Biochemist: The target is 8-oxo-dGTP diphosphatase from Bdellovibrio: MTKQPVLVVAAVIQRQEDPEGRILVVRRGPDQSGAGFWEFPGGKVEAGEAPEQALAREITEELALNIRVHDLIGEVDFAYPSKTIRLRVYWASVKGGEDLVLTEHDDFRWQRAEEIDVMSLSAADRPFVEKILNGYGKR

The binder is a nanobody, which starts as: EVQLVESGGGLVQPGRSLTLSCAASGFTVSNSYMGWYRQAPGKQRELVAAIVDGGTAYADSVKGRFTISRDNAKNSIYLQMNSLRPEDTALYYCAANDDYLDPKLYWGQGTQVTVSS

Backbone model:
Amino acid sequence: MTKQPVLVVAAVIQRQEDPEGRILVVRRGPDQSGAGFWEFPGGKVEAGEAPEQALAREITEELALNIRVHDLIGEVDFAYPSKTIRLRVYWASVKGGEDLVLTEHDDFRWQRAEEIDVMSLSAADRPFVEKILNGYGKR
Amino acid sequence: EVQLVESGGGLVQPGRSLTLSCAASGFTVSNSYMGWYRQAPGKQRELVAAIVDGGTAYADSVKGRFTISRDNAKNSIYLQMNSLRPEDTALYYCAANDDYLDPKLYWGQGTQVTVSS
């Protein structure tokens, strides 16, 4: 019997009416795994939760933002020594107020995708920069 | 059963260099988060440098002076510290995580670096 990967969701969040199309990246804090690396915010899908529901919940918990979840950008499996994760990444937009509060991350940026330093990202997130630049899930 | 063993600390003069080493056992360093942290007396522990799958991150205070590297064959990471300053004096810890979702870090015992004239 093959164990399933742990399902994780993340959001590529844009603000309403940003002509630069900037997306949110956040930096993991010093007491967390992956500290110092940037990521698209998200988290683990809990039992009984739909992926989009989990994503909205995680963004509210981590950033105090409300989001509307849009189309899927893509999905990758990434093997870590102890487990494989399945990372599903969605477009999202901010719903309501755009001021965020960091609850566990230690920094954030609103950044154009072509300006992202891919190697500064958590390894699982890196494949999504090319997908974003190629318009996956927007068309 | 994860063990991290640091070495290479010592007393050095400002402007000189040191190389710290961290040998890992009980897990494989490739594709794992590994990093160097430091804690000066009376200060909070801070990230110095980290590496995962070829990507690196550095604290602003050490960019251009310190370089983290990994040797998968020796299951080890290193910190090359150039142009050392008195404010780099601290206990330096190796840290690792083998699980993306688990926030727990494994820690070494630390190795002291003292930069003094």

Where do they meet?

Structural biologist: All the structures and outcomes here are computed predictions, not assay measurements. Numbering runs sequentially along each chain, without an antibody scheme.

Binder Y33 in CDR1 rests against target G34, A35 and F37 and hydrogen-bonds to the A35 backbone. CDR2 also covers F37, while its backbone bonds to R126 on a target helix. CDR3 lies along target Y80 to I85 and reaches target S33.

Biochemist: Call the best design so far the template. What happens with T56→W and L101→Y together?

Structural biologist: The modelled interaction gets weaker, so the template stays. Binder L101 sits against target V6, V8, K44 and I85, while T56 only grazes target F37 and M119. Larger rings may fit poorly, but the mutant cannot be placed reliably, and neither mutation can be singled out.

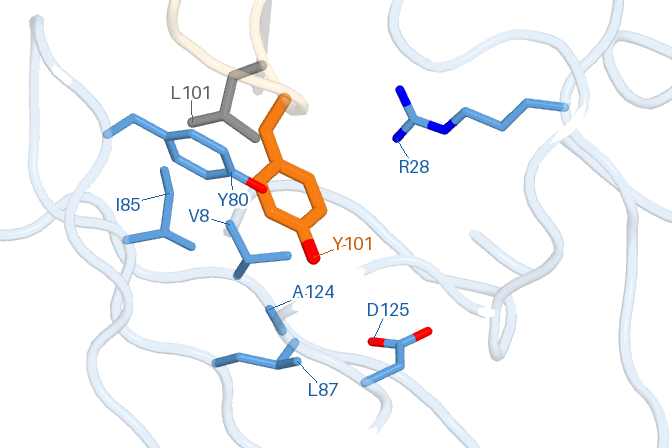
L101→Y is shown near target V8, Y80 and I85, with the old side chain gray, the new one orange and target residues blue. The close-ups each come from a single predicted structure, whose polar contacts are dashed; the text counts only contacts that most of the models share.

Biochemist: What about D102→A in CDR3?

Structural biologist: Predicted affinity is about the same, and the mutation is not kept. Either residue merely brushes target S33, so the carboxylate seems dispensable. Binder N97 loses its hydrogen bond to that serine at no evident cost.

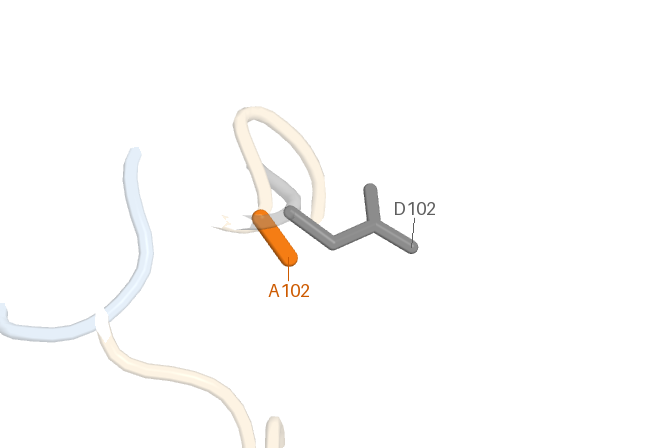
D102→A is shown with no target residue near enough to draw.

Biochemist: And V52→A, G54→D and P103→K?

Structural biologist: The modelled interface holds level, leaving the template unchanged. Binder A52 still touches target F37, and D54 gains contact with target M119 and a salt bridge to R126. Binder K103 pairs with target E104 and makes a backbone bond to S33. However, binder positions 52 and 53 lose their backbone bonds to R126, and D98 loses one to target S82. Gains and losses may cancel.

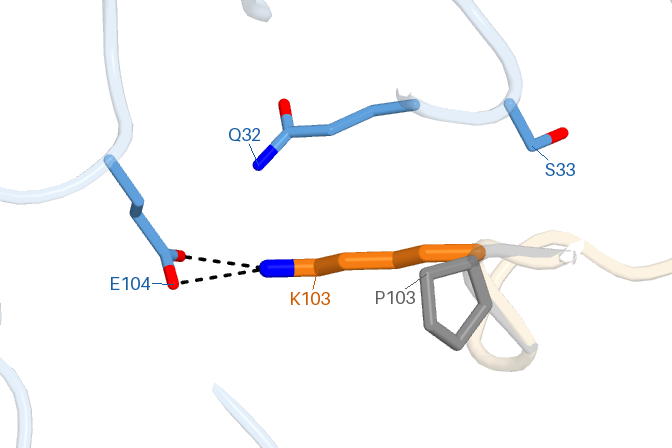
P103→K is shown beside target Q32, S33 and E104.

Biochemist: What does D53→G do in CDR2?

Structural biologist: It leaves expected affinity essentially unchanged and is set aside. The bond to target R126 uses the binder's backbone, so glycine retains it, suggesting that the aspartate side chain adds little. Binder D99 also picks up a hydrogen bond to target S82.

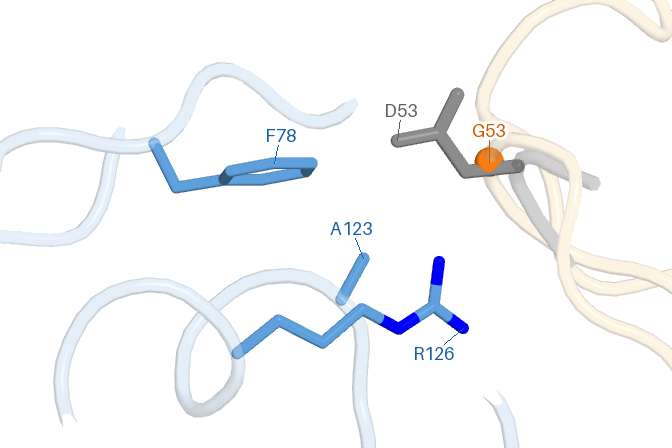
D53→G is shown with target F78, A123 and R126.

Biochemist: How about G55→M, D99→Q and P103→V?

Structural biologist: Together they are predicted to destabilize the complex, so they are dropped. Binder G55 and P103 scarcely meet the target, whereas D99 forms a salt bridge with target K83. Losing that charge is a plausible cause, but there are three mutations and no dependable pose.

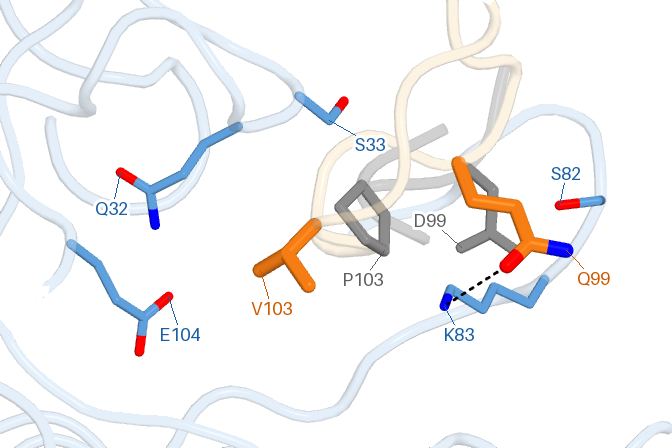
D99→Q and P103→V are shown with target Q32, S33, S82, K83 and E104.

Biochemist: And D99→R alone?

Structural biologist: That is expected to reduce affinity, and aspartate stays. Arginine puts a positive charge where the template pairs with target K83. The new contacts are uncertain, but both replacements at 99 are consistent with that salt bridge mattering.

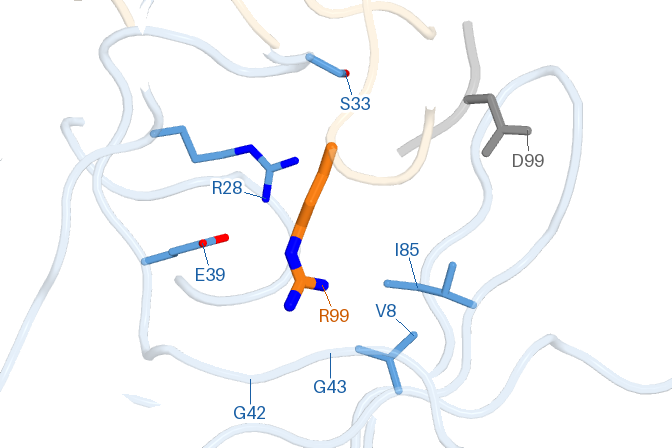
D99→R is overlaid on the template's pose, with target residues including R28, S33, E39 and I85.

Biochemist: What about S30→E in CDR1?

Structural biologist: The modelled interaction hardly changes, so the template stands. Neither side chain holds a lasting contact with the target, which probably explains the indifference.

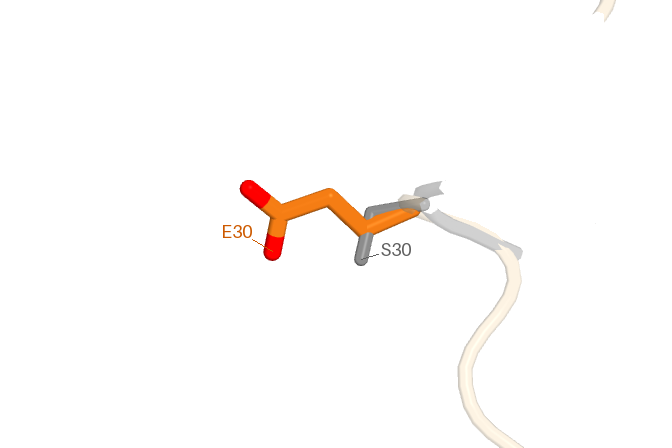
S30→E is shown with no target residue within drawing range.

Biochemist: What does V52→E do?

Structural biologist: The modelled interface improves, and this mutant becomes the template. Glutamate keeps valine's contact with target F37 and the backbone bond to R126. It also reaches target A123, hydrogen-bonding to its backbone and to S122. A longer side chain with a polar tip appears to suit the edge of this helix, even though binder N97 loses its bond to target S33.

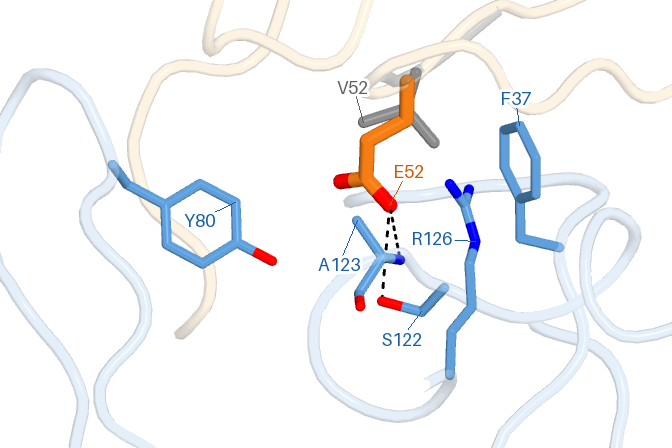
V52→E is shown among target F37, Y80, S122, A123 and R126.

Biochemist: And E52→Y at the same position?

Structural biologist: The modelled interaction weakens, so glutamate stays. Tyrosine touches target G34, F37, Y80 and S122 and hydrogen-bonds to Y80, while other binder residues gain contacts with target S33 and A35. It gives up the hydrogen bonds to S122 and A123, though, and its bulk may be awkward here. The contacts alone do not settle why it loses.

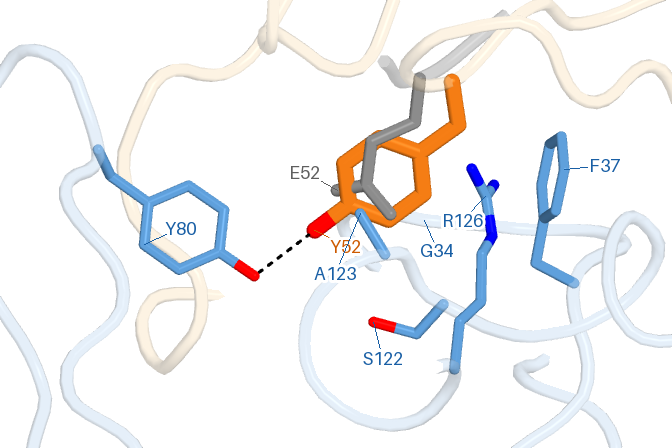
E52→Y is shown with target G34, F37, Y80, S122, A123 and R126.

Biochemist: What about Y33→S with G55→F?

Structural biologist: The modelled interface deteriorates sharply, and both are discarded. Serine lacks the ring that covers target G34, A35 and F37, while phenylalanine adds bulk where glycine skims target F37, M119 and R126. With no trustworthy pose, either could be responsible.

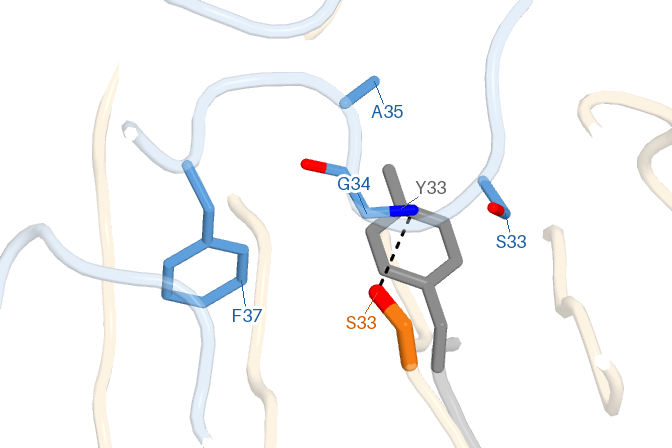
Y33→S is shown beside target S33, G34, A35 and F37.

Biochemist: How does D53→F fare?

Structural biologist: It is predicted to stabilize the complex and joins E52 in the template. Phenylalanine keeps the contact with target A123 and the backbone bond to R126, and adds packing against F78. Since aspartate and glycine are roughly interchangeable here, the gain probably comes from covering that hydrophobic surface. Elsewhere, binder L101 gains contact with target K83, and E52 loses its bond to target S122.

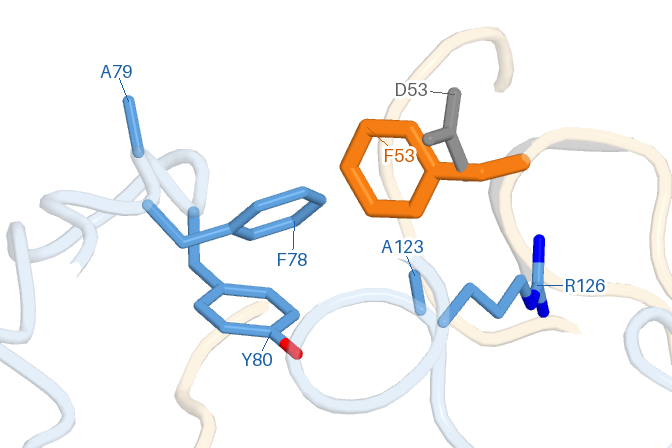
D53→F is shown with target F78, A79, Y80, A123 and R126.

Biochemist: And Y33→F with A57→G?

Structural biologist: This pair is expected to reduce affinity greatly, and the template is unchanged. Phenylalanine lacks the hydroxyl that presumably bonds to the target A35 backbone, and glycine removes a methyl group lying against target G36 and F37. Both losses could matter, but the mutant's placement is uncertain.

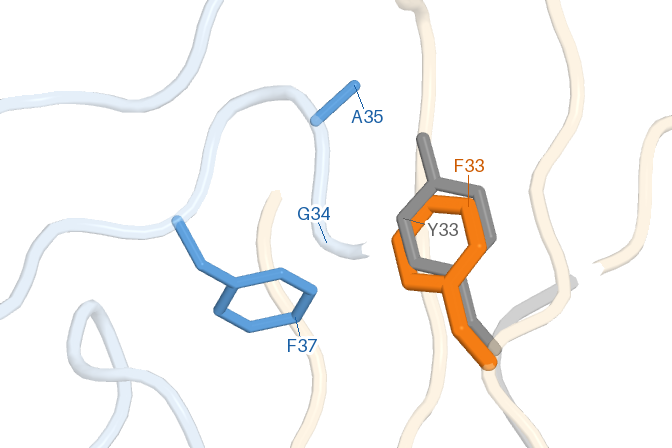
Y33→F is shown beside target G34, A35 and F37.

Biochemist: What about Y33→V by itself?

Structural biologist: The modelled interaction gets much weaker, so tyrosine stays. Valine only grazes target G34, losing the packing on A35 and F37 and the hydrogen bond. Binder L101 also leaves target K83, and new contacts from binder L47, N97 and Y100 do not compensate. This mutant isolates position 33, where a short branched side chain apparently cannot span the target loop.

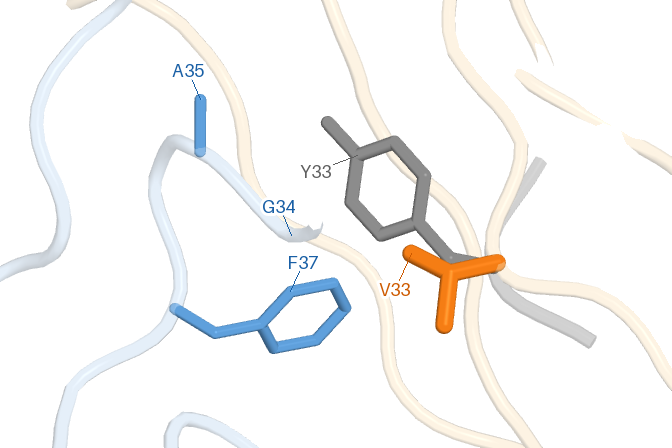
Y33→V is shown with target G34, A35 and F37.

Biochemist: What does N31→D do in CDR1?

Structural biologist: Predicted stability stays about level, and asparagine is retained. Aspartate settles against target P81, where asparagine lightly touches Y80 and P81. Proline offers the new charge no partner, which may be why the closer contact brings little.

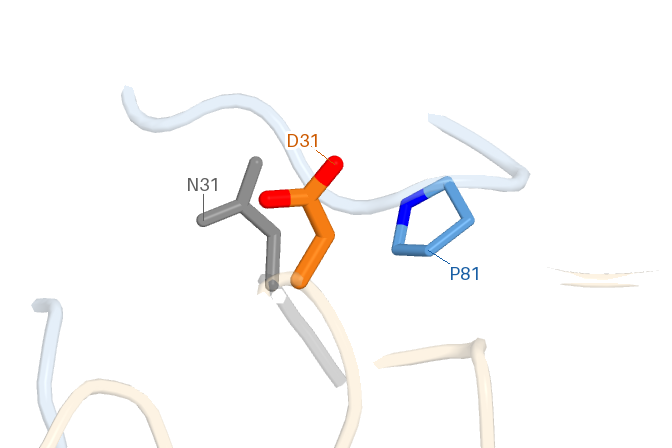
N31→D is shown next to target P81.

Biochemist: How about E52→H with Y100→P?

Structural biologist: They are expected to enhance affinity, and both enter the template. Histidine trades contact with target A123 for Y80, keeping F37 and the backbone bond to R126. Proline keeps target Y80 and adds K83, but gives up V8, I85 and a backbone bond to S33. Binder framework residue L47 regains contact with target A35. A ring smaller than tyrosine may fit better at 52, and proline may stiffen CDR3, but their contributions cannot be separated.

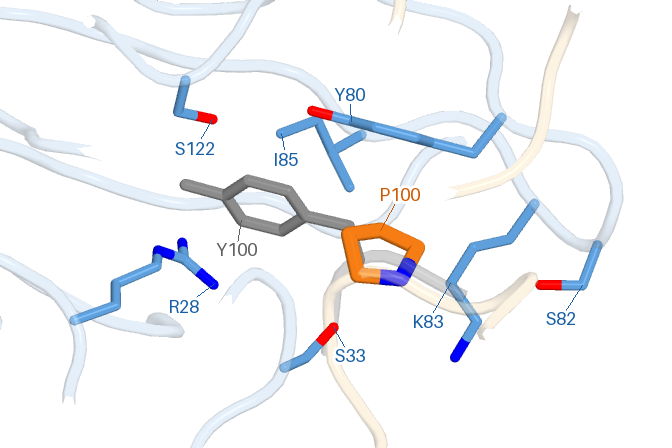
Y100→P is shown with target residues including S33, Y80, K83 and I85.

Biochemist: And A50→Y with P100→T?

Structural biologist: They are predicted to destabilize the complex severely and are not kept. Binder A50 just reaches target A35 and F37, so tyrosine might crowd them. Threonine removes the proline ring lying against target Y80 and K83. No reliable pose emerges to distinguish these explanations.

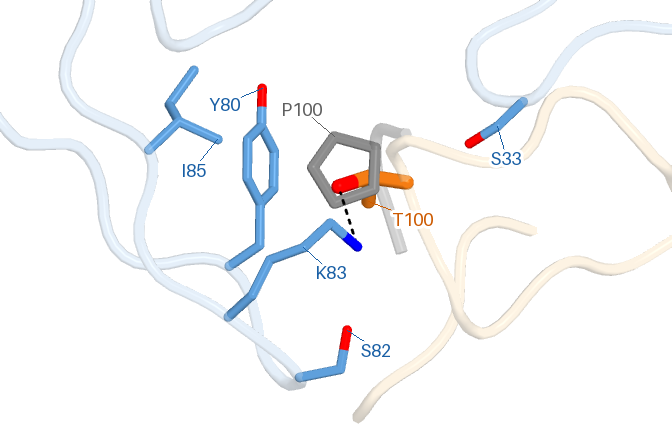
P100→T is shown among target S33, Y80, S82, K83 and I85.

Biochemist: What about S30→E, D102→A and K104→G?

Structural biologist: The modelled interaction gets stronger, and all three are carried forward. Their own contacts are faint: E30 brushes target P81, A102 leaves target S33, and G104 grazes target D31 and S33, where lysine has no steady contact. Elsewhere, binder framework Y37 now rests on target P30 and bonds to its backbone, and binder N97 packs against target S33. Binder D99 loses a backbone bond to that serine, and P103 leaves target Q32.

The benefit may therefore come from resettling against this loop. S30→E and D102→A are each neutral in the starting design, which points toward K104→G or a combined effect, without proving either.

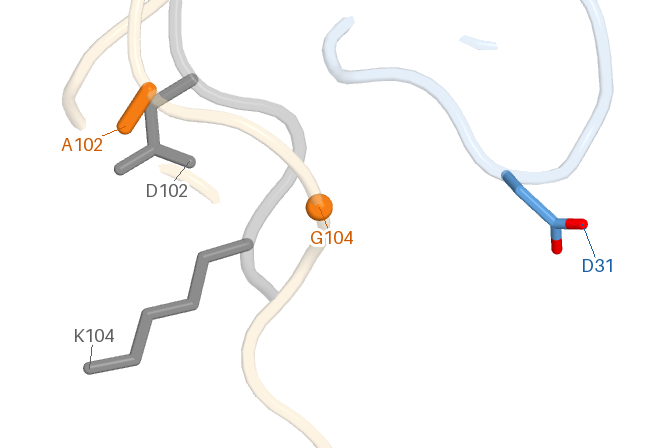
D102→A and K104→G are shown with target D31.

Biochemist: Which design is best overall?

Structural biologist: That last mutant, whose modelled interface is confidently placed and far better than the starting one. It carries S30→E, V52→H, D53→F, Y100→P, D102→A and K104→G: EVQLVESGGGLVQPGRSLTLSCAASGFTVENSYMGWYRQAPGKQRELVAAIHFGGTAYADSVKGRFTISRDNAKNSIYLQMNSLRPEDTALYYCAANDDPLAPGLYWGQGTQVTVSS

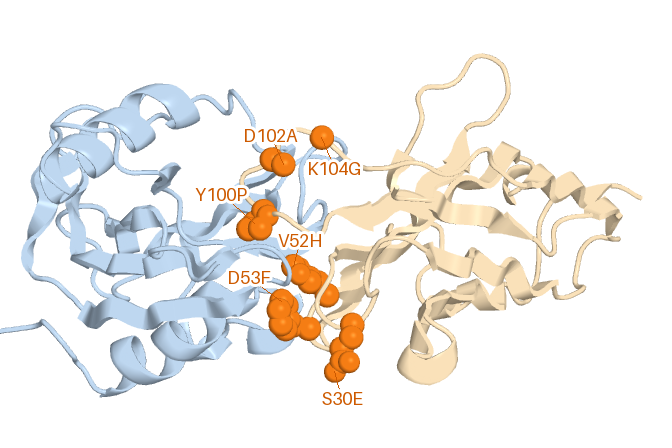
The final complex is shown with the target pale blue, the binder pale orange and side chains that differ from the start as orange spheres.

Biochemist: So what does this target want from a binder?

Structural biologist: The predictions favor tyrosine at binder position 33, covering target G34, A35 and F37 and bonding to the loop's backbone. They favor phenylalanine at 53 against target F78, Y80 and A123, with the CDR2 backbone bonded to R126. At 52, glutamate helps alone, and histidine does better when paired with proline at 100, both touching target Y80.

In CDR3, the favored design keeps D98 against target P81 and S82, acidic D99 paired with target K83, and hydrophobic L101 against target V6. Small residues at 102 and 104 accompany added framework contact with target P30.

The predictions argue against shrinking binder Y33, reversing the charge at 99 or placing tyrosine at 52. Bulkier residues at 50, 55, 56 and 101 also look unfavorable, though that evidence comes only from combined mutations.